# An antibody Fv against the strand surface of YjbR

The binder covered a surface of the YjbR protein from Pseudonocardiaceae built mainly from beta strands, with loops and short stretches of helix at its margins. All structures and outcomes here were computed rather than measured, with each mutation's effect deduced from how a structure-predicting model rated the interface.

Target sequence, possibly a single domain: MPPSRIGPFPRSPQWNPGAKGARRCPRPTGAPAIVSVVHGRMSAMGVSANALQAMIDGLADVRSESVRDYTAFSVHGTRFGYHWPRTATVGLKQTLSEQAALVAERPEVFEVQFTAGGFGWVVVHLEGIDADEFEELLYEAWRLSAPGELAEAHPFTPAGPR

Starting antibody: VH: QVQLVQSGAEVKKPGSSVKVSCKASGGSIRRLQISWVRQAPGQGLEWMGRIIPRLLSTNYAQKFQGRVTITADESTSTAYMELSSLRSEDTAVYYCASRQTFDTVSSSLRPIWGQGTMVTVSS VL: DIQMTQSPSSLSASVGDRVTITCRASQGIDSYLAWYQQKPGKAPKLLIYDYDKLQTGVPSRFSGSGSGTDFTFTISSLQPEDIATYYCQQYSFFTSTFGGGTKVEIK

Co-folded model of the target and the binder:
Amino acid sequence: MPPSRIGPFPRSPQWNPGAKGARRCPRPTGAPAIVSVVHGRMSAMGVSANALQAMIDGLADVRSESVRDYTAFSVHGTRFGYHWPRTATVGLKQTLSEQAALVAERPEVFEVQFTAGGFGWVVVHLEGIDADEFEELLYEAWRLSAPGELAEAHPFTPAGPR
Amino acid sequence: QVQLVQSGAEVKKPGSSVKVSCKASGGSIRRLQISWVRQAPGQGLEWMGRIIPRLLSTNYAQKFQGRVTITADESTSTAYMELSSLRSEDTAVYYCASRQTFDTVSSSLRPIWGQGTMVTVSS
Amino acid sequence: DIQMTQSPSSLSASVGDRVTITCRASQGIDSYLAWYQQKPGKAPKLLIYDYDKLQTGVPSRFSGSGSGTDFTFTISSLQPEDIATYYCQQYSFFTSTFGGGTKVEIK
């Protein structure tokens, strides 16, 4: 999955319908673990806590604060994400249009969490999302929250092999 | 539309506990964030804590840590707030309030408030 | 916990006056601030959310402004029915704090 340019901004969801190679991950409703294998490369569904931490470690100036049942992520005092280990979910700041698109297209993976501050927060079920897709969403949440100069200095760079 | 209906008024002795219920009618609490707010007579609003049942998450204001327990029962669509070691200054109206999702695209969540539950702590 | 400092604690004004109430947060809360009106014996009523968004059905004489830590609530022309206590609330997603309240009276 190449890190295709999502485009500078604004990004409308799926405005480039033929650009993505692989289609969305199969719908993981309930138990089934779904693995899609293409060209001998494994496309495992799901993001582990270790993979999440590696992705967080690749973002500039992130502060992690663990509270009783979640970890909050911020950049320069602005929260952009929350990890809820008990439910294997991550809440991410997104644009309002991206929240709507994600939830409409795959409600089994994405849910509306909160709409406030001009942003649409999305709960992501980590067991049902492709790691490359999740990493892009995580970066976008960070970018939406980082100071402009910091964000410009750190364009999206996908993490190496996990 | 979800409505929040709270349990009735209570009179308690110092040192005891009170458990106030908050039933979500017209919907399920599964998709709600439920907060508890109290107000002593003639005083301001005081946020006590909240529960997010879907995320199995609770959080309490520092002032109430150790004395408050907030729980939810999805099967009855009811949230509960229990305050222990009651004192006379805990005399207040206790409100539950929720935020819910109206639409995936629309405005921010509008809070819905319960009717309030008067708790009187007296000897 | 984030502290919310609301001022003044009370004020008295004439019908038609412009009324201004302020809240300051002890740390940045982005735009996660609401303003409530409360009349005796009633639950608080939401007027303003996300610091400057007017709730549906609320008269346009009510407005909010500010950013970061400093927020202002304004009644452009005070009406007799605006006698109430007003509260700011920060709701930085998973925690919340109310300001101490401002009692508004008519001279």
């Amino acid at each position: 999955m190449p890190p295709s340019r999502i485009g500078p901004f604004p990004r409308s969801p799926q405005w480039n319908p033929g650009a993505k190679g692989a289609r969305r991950c199969p719908r993981p409703t309930g138990a089934p673990a779904i693995v899609s294998v293409v060209h001998g490369r494994m496309s495992a569904m799901g993001v582990s806590a270790n993979a999440l931490q590696a992705m967080i470690d690749g973002l500039a100036d992130v502060r992690s604060e663990s509270v009783r049942d979640y970890t909050a992520f911020s950049v320069h005092g602005t929260r952009f994400g929350y990890h809820w280990p008990r439910t294997a979910t991550v809440g991410l700041k997104q644009t309002l249009s991206e929240q709507a698109a994600l939830v409409a297209e795959r409600p089994e993976v994405f849910e509306v969490q909160f709409t406030a501050g001009g942003f649409g927060w999305v709960v992501v079920h980590l067991e049902g999302i492709d790691a490359d897709e999740f990493e892009e969403l995580l970066y976008e949440a960070w970018r939406l929250s980082a100071p402009g100069e910091l964000a410009e200095a750190h364009p999206f760079t996908p993490a190496g092999p996990r | 539309q979800v409505q929040l209906v709270q349990s009735g008024a209570e009179v308690k002795k110092p040192g005891s506990s009170v458990k106030v219920s908050c039933k979500a009618s017209g919907g399920s609490i599964r998709r709600l964030q439920i907060s508890w707010v109290r107000q002593a007579p003639g005083q301001g609003l005081e946020w006590m804590g909240r529960i997010i049942p879907r995320l199995l998450s609770t959080n309490y204001a520092q002032k109430f840590q150790g004395r408050v327990t907030i729980t939810a029962d999805e099967s009855t669509s009811t949230a509960y707030m229990e305050l222990s070691s009651l004192r006379s200054e805990d005399t207040a109206v206790y409100y539950c309030a929720s935020r819910q999702t109206f639409d995936t695209v629309s405005s921010s969540l509008r809070p819905i408030w319960g009717q309030g539950t008067m708790v009187t702590v007296s000897s | 916990d984030i502290q919310m400092t609301q001022s003044p604690s009370s004020l008295s004004a004439s019908v038609g006056d412009r009324v201004t109430i302020t809240c300051r947060a002890s740390q940045g809360i982005d735009s996660y601030l609401a303003w409530y009106q409360q009349k005796p014996g009633k639950a608080p009523k939401l007027l303003i959310y996300d610091y400057d968004k007017l709730q549906t059905g609320v008269p346009s004489r009510f407005s909010g402004s500010g950013s970061g830590t400093d927020f202002t609530f304004t009644i452009s022309s005070l009406q007799p029915e605006d006698i109430a206590t007003y509260y700011c609330q920060q709701y930085s997603f998973f925690t919340s704090t109310f300001g101490g309240g401002t009692k508004v009276e008519i001279k």

Residues are numbered sequentially along each chain, not by an antibody numbering scheme. At the start, light-chain Phe93 and Phe94 lay on an aromatic patch formed by target Tyr82, Trp84 and Trp121. Heavy-chain CDR-H2 reached from target Arg68 and Asp69 across Trp84 to Glu111, while light-chain Tyr32 and Asp50 met the target around Ala116 and Gly117.

## The charged edges

Design 1, heavy-chain p.Arg54Asn/light-chain p.Asp30Val, was a far poorer predicted binder than the starting antibody, which remained the running best. Arg54 had formed a salt bridge with target Glu111, and Asp30 had grazed target Thr78 and Lys93. The mutant could not be placed reliably on the target. Losing the salt bridge was a plausible cause, but the two mutations could not be judged separately.

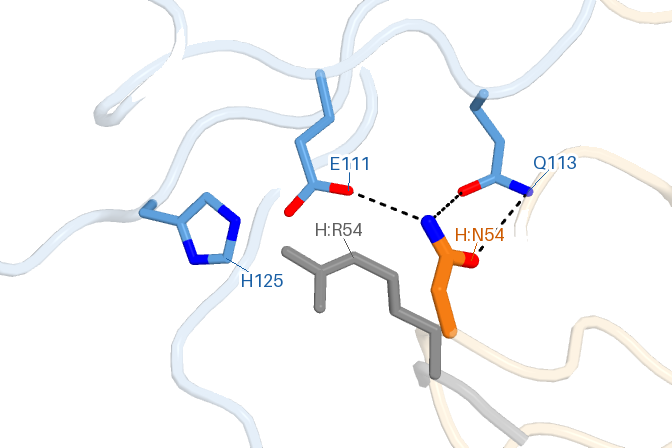
Heavy-chain p.Arg54Asn near target Glu111, Gln113 and His125, with the old side chain gray, the new one orange and target residues blue. Throughout, dashed lines are the polar contacts of just the one model drawn; the text counts only contacts that most of the models share.

Design 2, light-chain p.Ile29Asp/p.Ser92Asp, was predicted to boost binding greatly and became the running best. Position 29, in CDR-L1, made no lasting target contact with either side chain. Position 92, in CDR-L3, went from brushing target Tyr82 to brushing Phe114. The pose shifted, however: light-chain Asp30 gained a hydrogen bond to the backbone of target Arg79, Tyr32 settled against target Phe114, and Phe93 reached target Trp84. The benefit may have come from this reseating, and neither mutation could claim it alone.

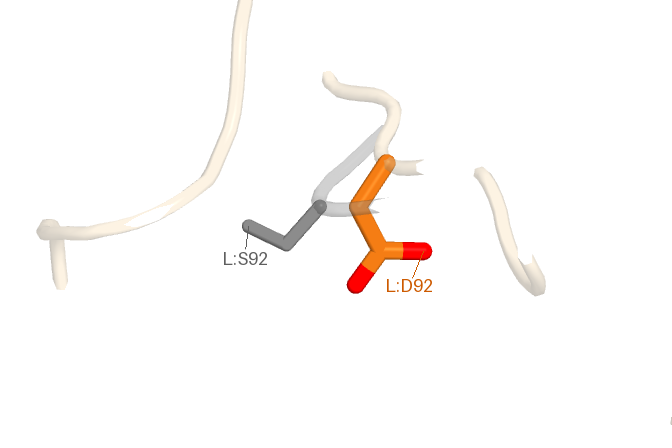
Light-chain p.Ser92Asp, with no target residue near enough to be drawn.

## CDR-L1 and CDR-L2

Design 3, light-chain p.Asp30Leu, was strongly disfavored by the calculation. Asp30 had been hydrogen-bonded to the backbone of target Arg79, and with leucine no dependable pose emerged. A hydrocarbon side chain cannot form hydrogen bonds, which probably made it a poor fit for this polar edge.

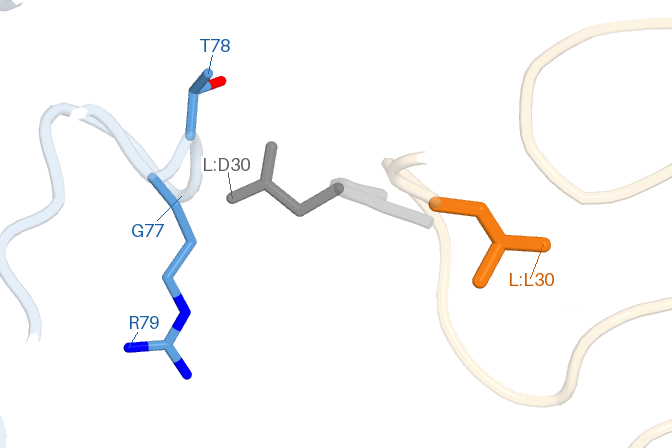
Light-chain p.Asp30Leu beside target Gly77, Thr78 and Arg79.

Design 4, light-chain p.Tyr51Ile, was inferior by the score. Neither residue at this CDR-L2 position touched the target consistently. Elsewhere, heavy-chain Asn59 gained a hydrogen bond to target Tyr70, while heavy-chain Val105 lost contact with target Ala100. These distant changes did not clearly explain the result.

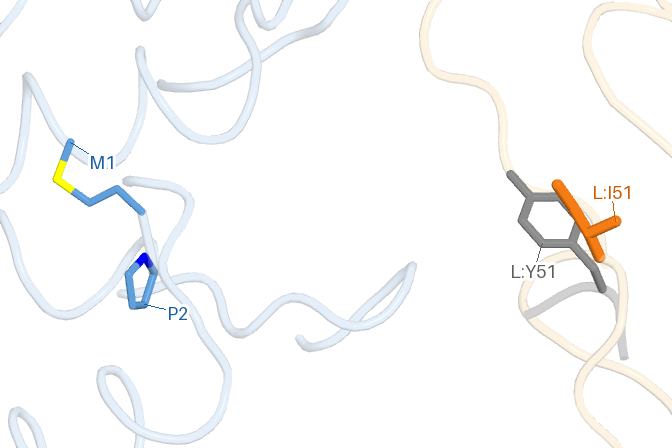
Light-chain p.Tyr51Ile with target Met1 and Pro2.

Design 5, light-chain p.Asp30Tyr, was expected to be a weaker binder than the running best. The tyrosine lay against target Gly77, Thr78 and Arg79, but the hydrogen bond to the Arg79 backbone was gone. Broader packing apparently did not make up for the small, charged aspartate.

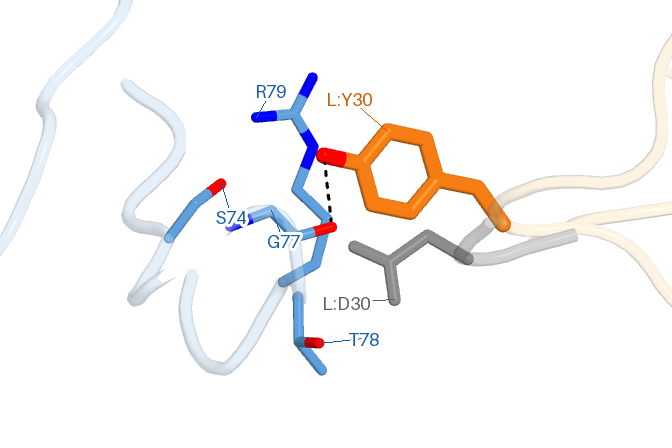
Light-chain p.Asp30Tyr with target Ser74, Gly77, Thr78 and Arg79.

Design 6, light-chain p.Asp50Asn, was predicted to diminish binding. Asp50 had rested on target Ala116 and hydrogen-bonded to the backbone of Gly117. Asparagine kept no regular contact, and the pose moved, with light-chain Tyr32 now bonding to the backbone of target Ala116. Because the two side chains are nearly the same size, the loss suggested that the carboxylate mattered, perhaps as a stronger hydrogen-bond acceptor.

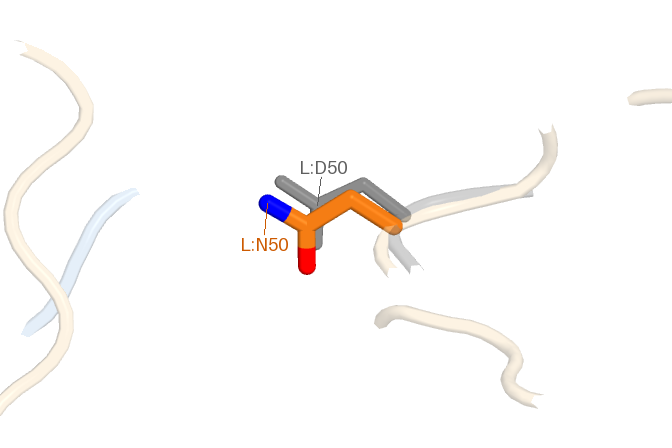
Light-chain p.Asp50Asn, with the old binder laid onto the new pose and no target residue close enough to be drawn.

Design 7, light-chain p.Asp30Glu, was a poorer predicted binder. Glutamate touched and hydrogen-bonded to target Thr78 in place of the aspartate's bond to the Arg79 backbone. The charge was unchanged, so the extra methylene probably put the carboxylate in a less useful spot.

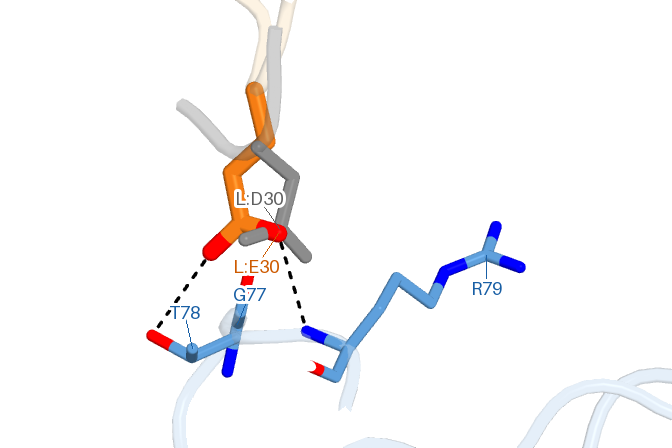
Light-chain p.Asp30Glu next to target Gly77, Thr78 and Arg79.

## Around the aromatic patch

Design 8, light-chain p.Phe94Met, was favored by the calculation and was carried forward as the running best. Methionine lay against the same three target rings as phenylalanine had: Tyr70, Tyr82 and Trp84. Light-chain Phe93 gained packing on target Tyr82 and heavy-chain Tyr60 on target Arg68, although heavy-chain Val105 left target Ala100. A flexible, sulfur-containing side chain suits aromatic faces and may have fitted among them more easily than a rigid ring.

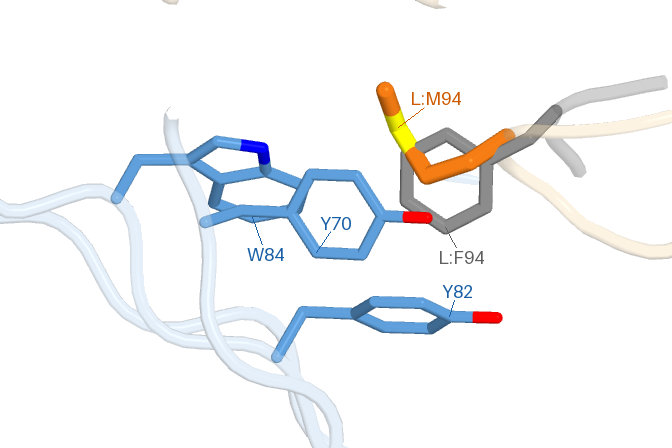
Light-chain p.Phe94Met among target Tyr70, Tyr82 and Trp84.

Design 9, light-chain p.Asp50Tyr/p.Met94Leu, was far inferior by the score. Tyr50 lay on target Thr115 and Ala116, trading the backbone hydrogen bond at Gly117 for one at Thr115. Leu94 kept target Tyr70 and Tyr82 but no longer reached Trp84. Also lost were the hydrogen bond from heavy-chain Ser57 to target Asp69, the new heavy-chain Tyr60 contact, and a salt bridge that light-chain Asp92 made with target Arg79 in the running best. Either mutation, or both, could have been responsible.

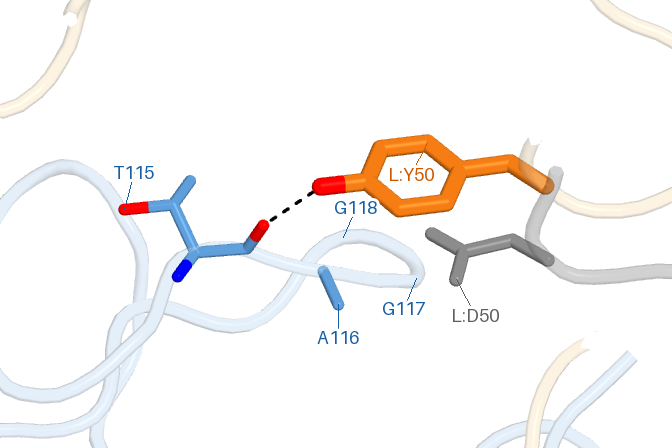
Light-chain p.Asp50Tyr with target Thr115, Ala116, Gly117 and Gly118.

Design 10, light-chain p.Phe93Trp, was expected to be a weaker binder. Phe93 had touched target Tyr82, Trp84, Gln113 and Phe114, whereas tryptophan retained only Tyr82 and Phe114. Heavy-chain Tyr60 also came away from target Arg68. The larger ring probably could not sit as snugly in the patch.

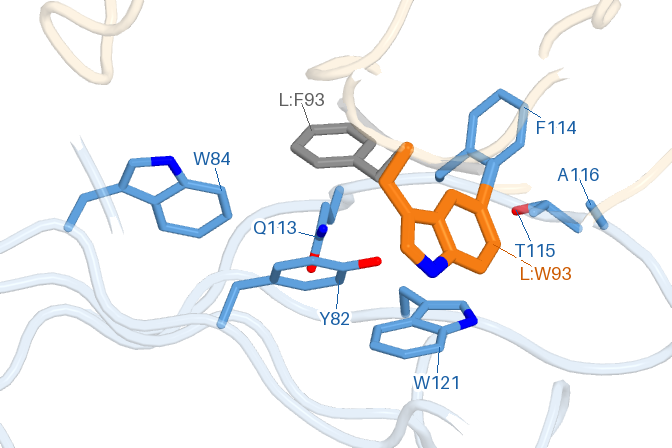
Light-chain p.Phe93Trp, with target residues including Tyr82, Trp84, Gln113 and Phe114.

## The heavy-chain loops and the polar rim

Design 11, heavy-chain p.Ser57Arg, was predicted to diminish binding sharply. Ser57, in CDR-H2, had hydrogen-bonded to target Asp69, and the arginine mutant had no trustworthy pose. Although arginine can pair with aspartate, it was probably too long for a site suited to serine.

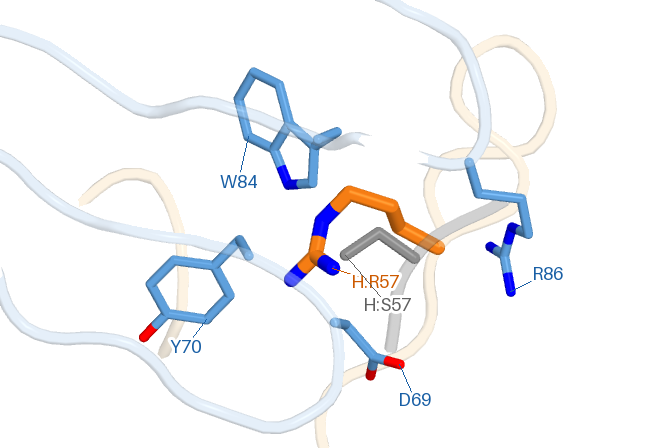
Heavy-chain p.Ser57Arg near target Asp69, Tyr70, Trp84 and Arg86.

Design 12, heavy-chain p.Leu55Gln, was about level by the score and was not kept. Glutamine preserved the leucine's contact with target Trp84 and added hydrogen bonds to Thr89 and Gln113. The pose shifted, bringing heavy-chain Arg54 against target Val123 and Ser57 against target Asp69 and Trp84, while heavy-chain Tyr60 lost target Arg68. The new bonds may only have repaid the cost of taking a polar group out of water.

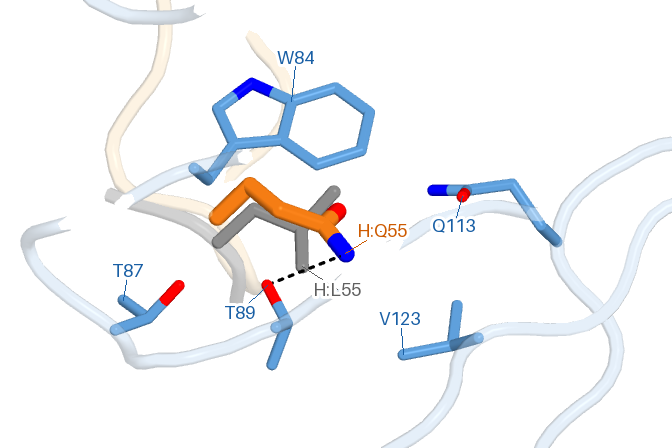
Heavy-chain p.Leu55Gln with target Trp84, Thr87, Thr89, Gln113 and Val123.

Design 13, heavy-chain p.Leu56His/light-chain p.Asp30Thr, left predicted binding essentially unchanged, so the running best stood. His56 kept the leucine's contacts with target Arg86 and Thr87 and added a backbone hydrogen bond to Arg86. Thr30 gave up the aspartate's packing on target Thr78 and Arg79, along with its hydrogen bond and salt bridge to the latter. Heavy-chain Arg99 gained a bond to the backbone of target Thr115. Gains may have offset losses, or a small polar residue may simply have been tolerable at position 30.

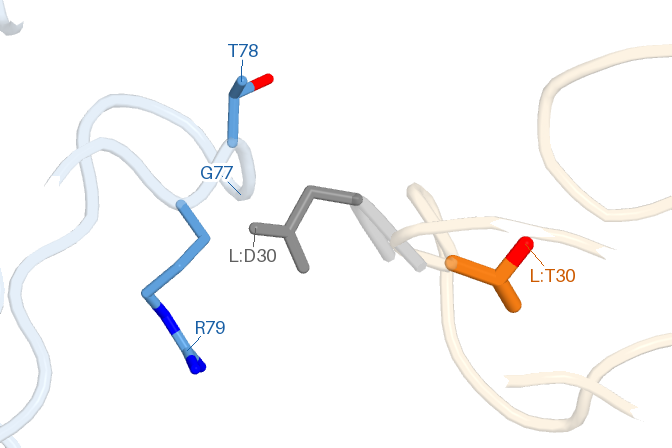
Light-chain p.Asp30Thr beside target Gly77, Thr78 and Arg79.

Design 14, heavy-chain p.Ser57Arg/light-chain p.Tyr51Asn, was heavily disfavored by the calculation. Ser57 had bonded to target Asp69, Tyr51 had lacked a regular partner, and the mutant's placement was uncertain. Arg57 alone had produced a similar outcome, so little could be learned about Asn51.

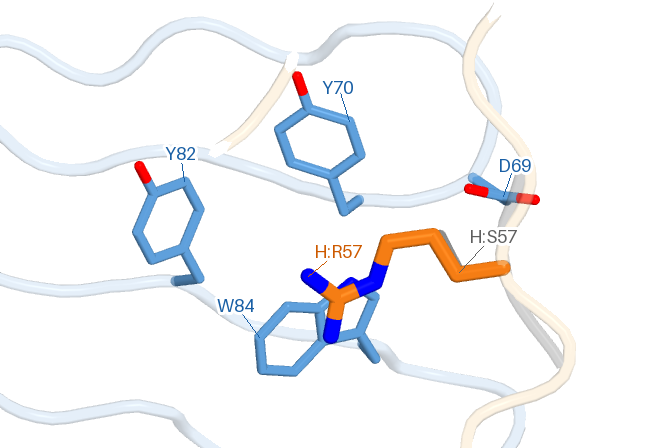
Heavy-chain p.Ser57Arg, laid onto the earlier design's pose, with target Asp69, Tyr70, Tyr82 and Trp84.

Design 15, heavy-chain p.Asp103Thr, was a better predicted binder and became the running best. Asp103, in CDR-H3, had made no persistent target contact, whereas Thr103 formed a backbone-to-backbone hydrogen bond with target Val112. Heavy-chain Thr101 gained bonds to the backbone of target Val112 and Gln113, and Ser106 bonded to target Gln99, although heavy-chain Arg54 lost its packing against target Glu111. Since the new bond at 103 used the main chain, the side chain probably acted indirectly. Threonine favors extended conformations, and removing a negative charge may have eased the approach to the strand bearing Glu111.

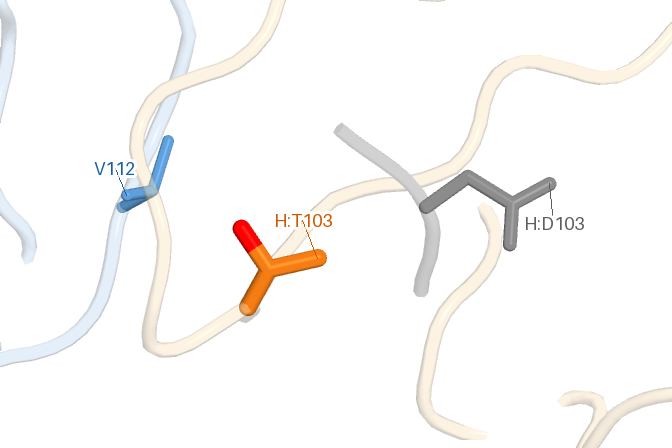
Heavy-chain p.Asp103Thr with target Val112, the old binder laid onto the new pose.

Design 16, light-chain p.Asp92Ser, was neither favored nor disfavored by the calculation and was not adopted. Restoring the original serine replaced the salt bridge to target Arg79 with glancing contacts on Tyr82 and Phe114. The bridge therefore seemed to contribute little in this background. That hinted at a role for light-chain Asp29 in the earlier gain, although it was never tested alone.

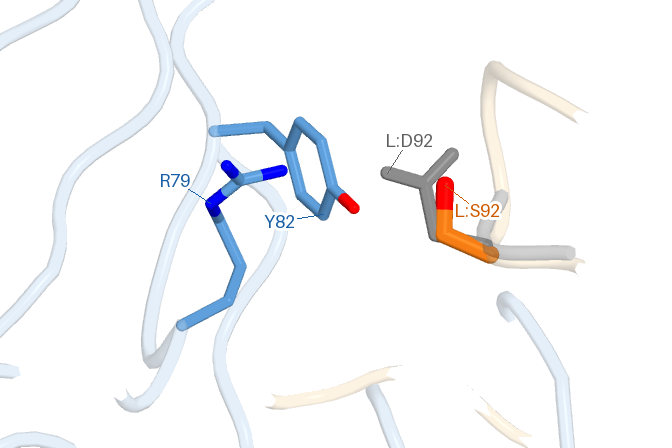
Light-chain p.Asp92Ser near target Arg79 and Tyr82.

## The whole interface

Design 15 was the best overall, with a confidently modelled interface and far stronger predicted binding than the starting antibody. It carried light-chain p.Ile29Asp/p.Ser92Asp/p.Phe94Met and heavy-chain p.Asp103Thr.

Its sequence: VH: QVQLVQSGAEVKKPGSSVKVSCKASGGSIRRLQISWVRQAPGQGLEWMGRIIPRLLSTNYAQKFQGRVTITADESTSTAYMELSSLRSEDTAVYYCASRQTFTTVSSSLRPIWGQGTMVTVSS VL: DIQMTQSPSSLSASVGDRVTITCRASQGDDSYLAWYQQKPGKAPKLLIYDYDKLQTGVPSRFSGSGSGTDFTFTISSLQPEDIATYYCQQYDFMTSTFGGGTKVEIK

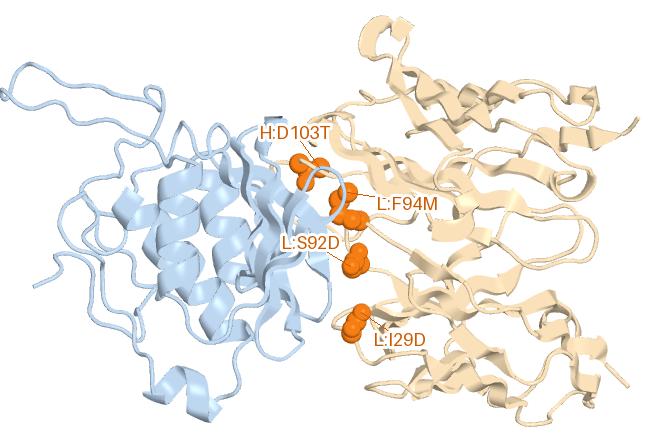
The whole final complex, with the target pale blue, the binder pale orange and the side chains that differ from the start as orange spheres.

The predictions favored well-fitted hydrophobic side chains on the target's aromatic patch: methionine over phenylalanine at light-chain 94, and phenylalanine over tryptophan at light-chain 93. They also favored a CDR-H3 that hydrogen-bonded to the target backbone at Val112 and Gln113, with threonine rather than aspartate at heavy-chain 103.

Around the rim, the calculations preferred short polar residues: light-chain Asp30 near target Gly77 to Arg79, light-chain Asp50 at target Gly117, and heavy-chain Ser57 at target Asp69. Heavy-chain Arg54, paired with target Glu111, and light-chain Asp29 both seemed worth keeping, though neither was changed in isolation. Heavy-chain 55 accepted leucine or glutamine, and light-chain 92 aspartate or serine.

The predictions argued against larger or hydrophobic residues at light-chain 30, loss of the carboxylate at light-chain 50, isoleucine in place of light-chain Tyr51, and above all arginine at heavy-chain 57.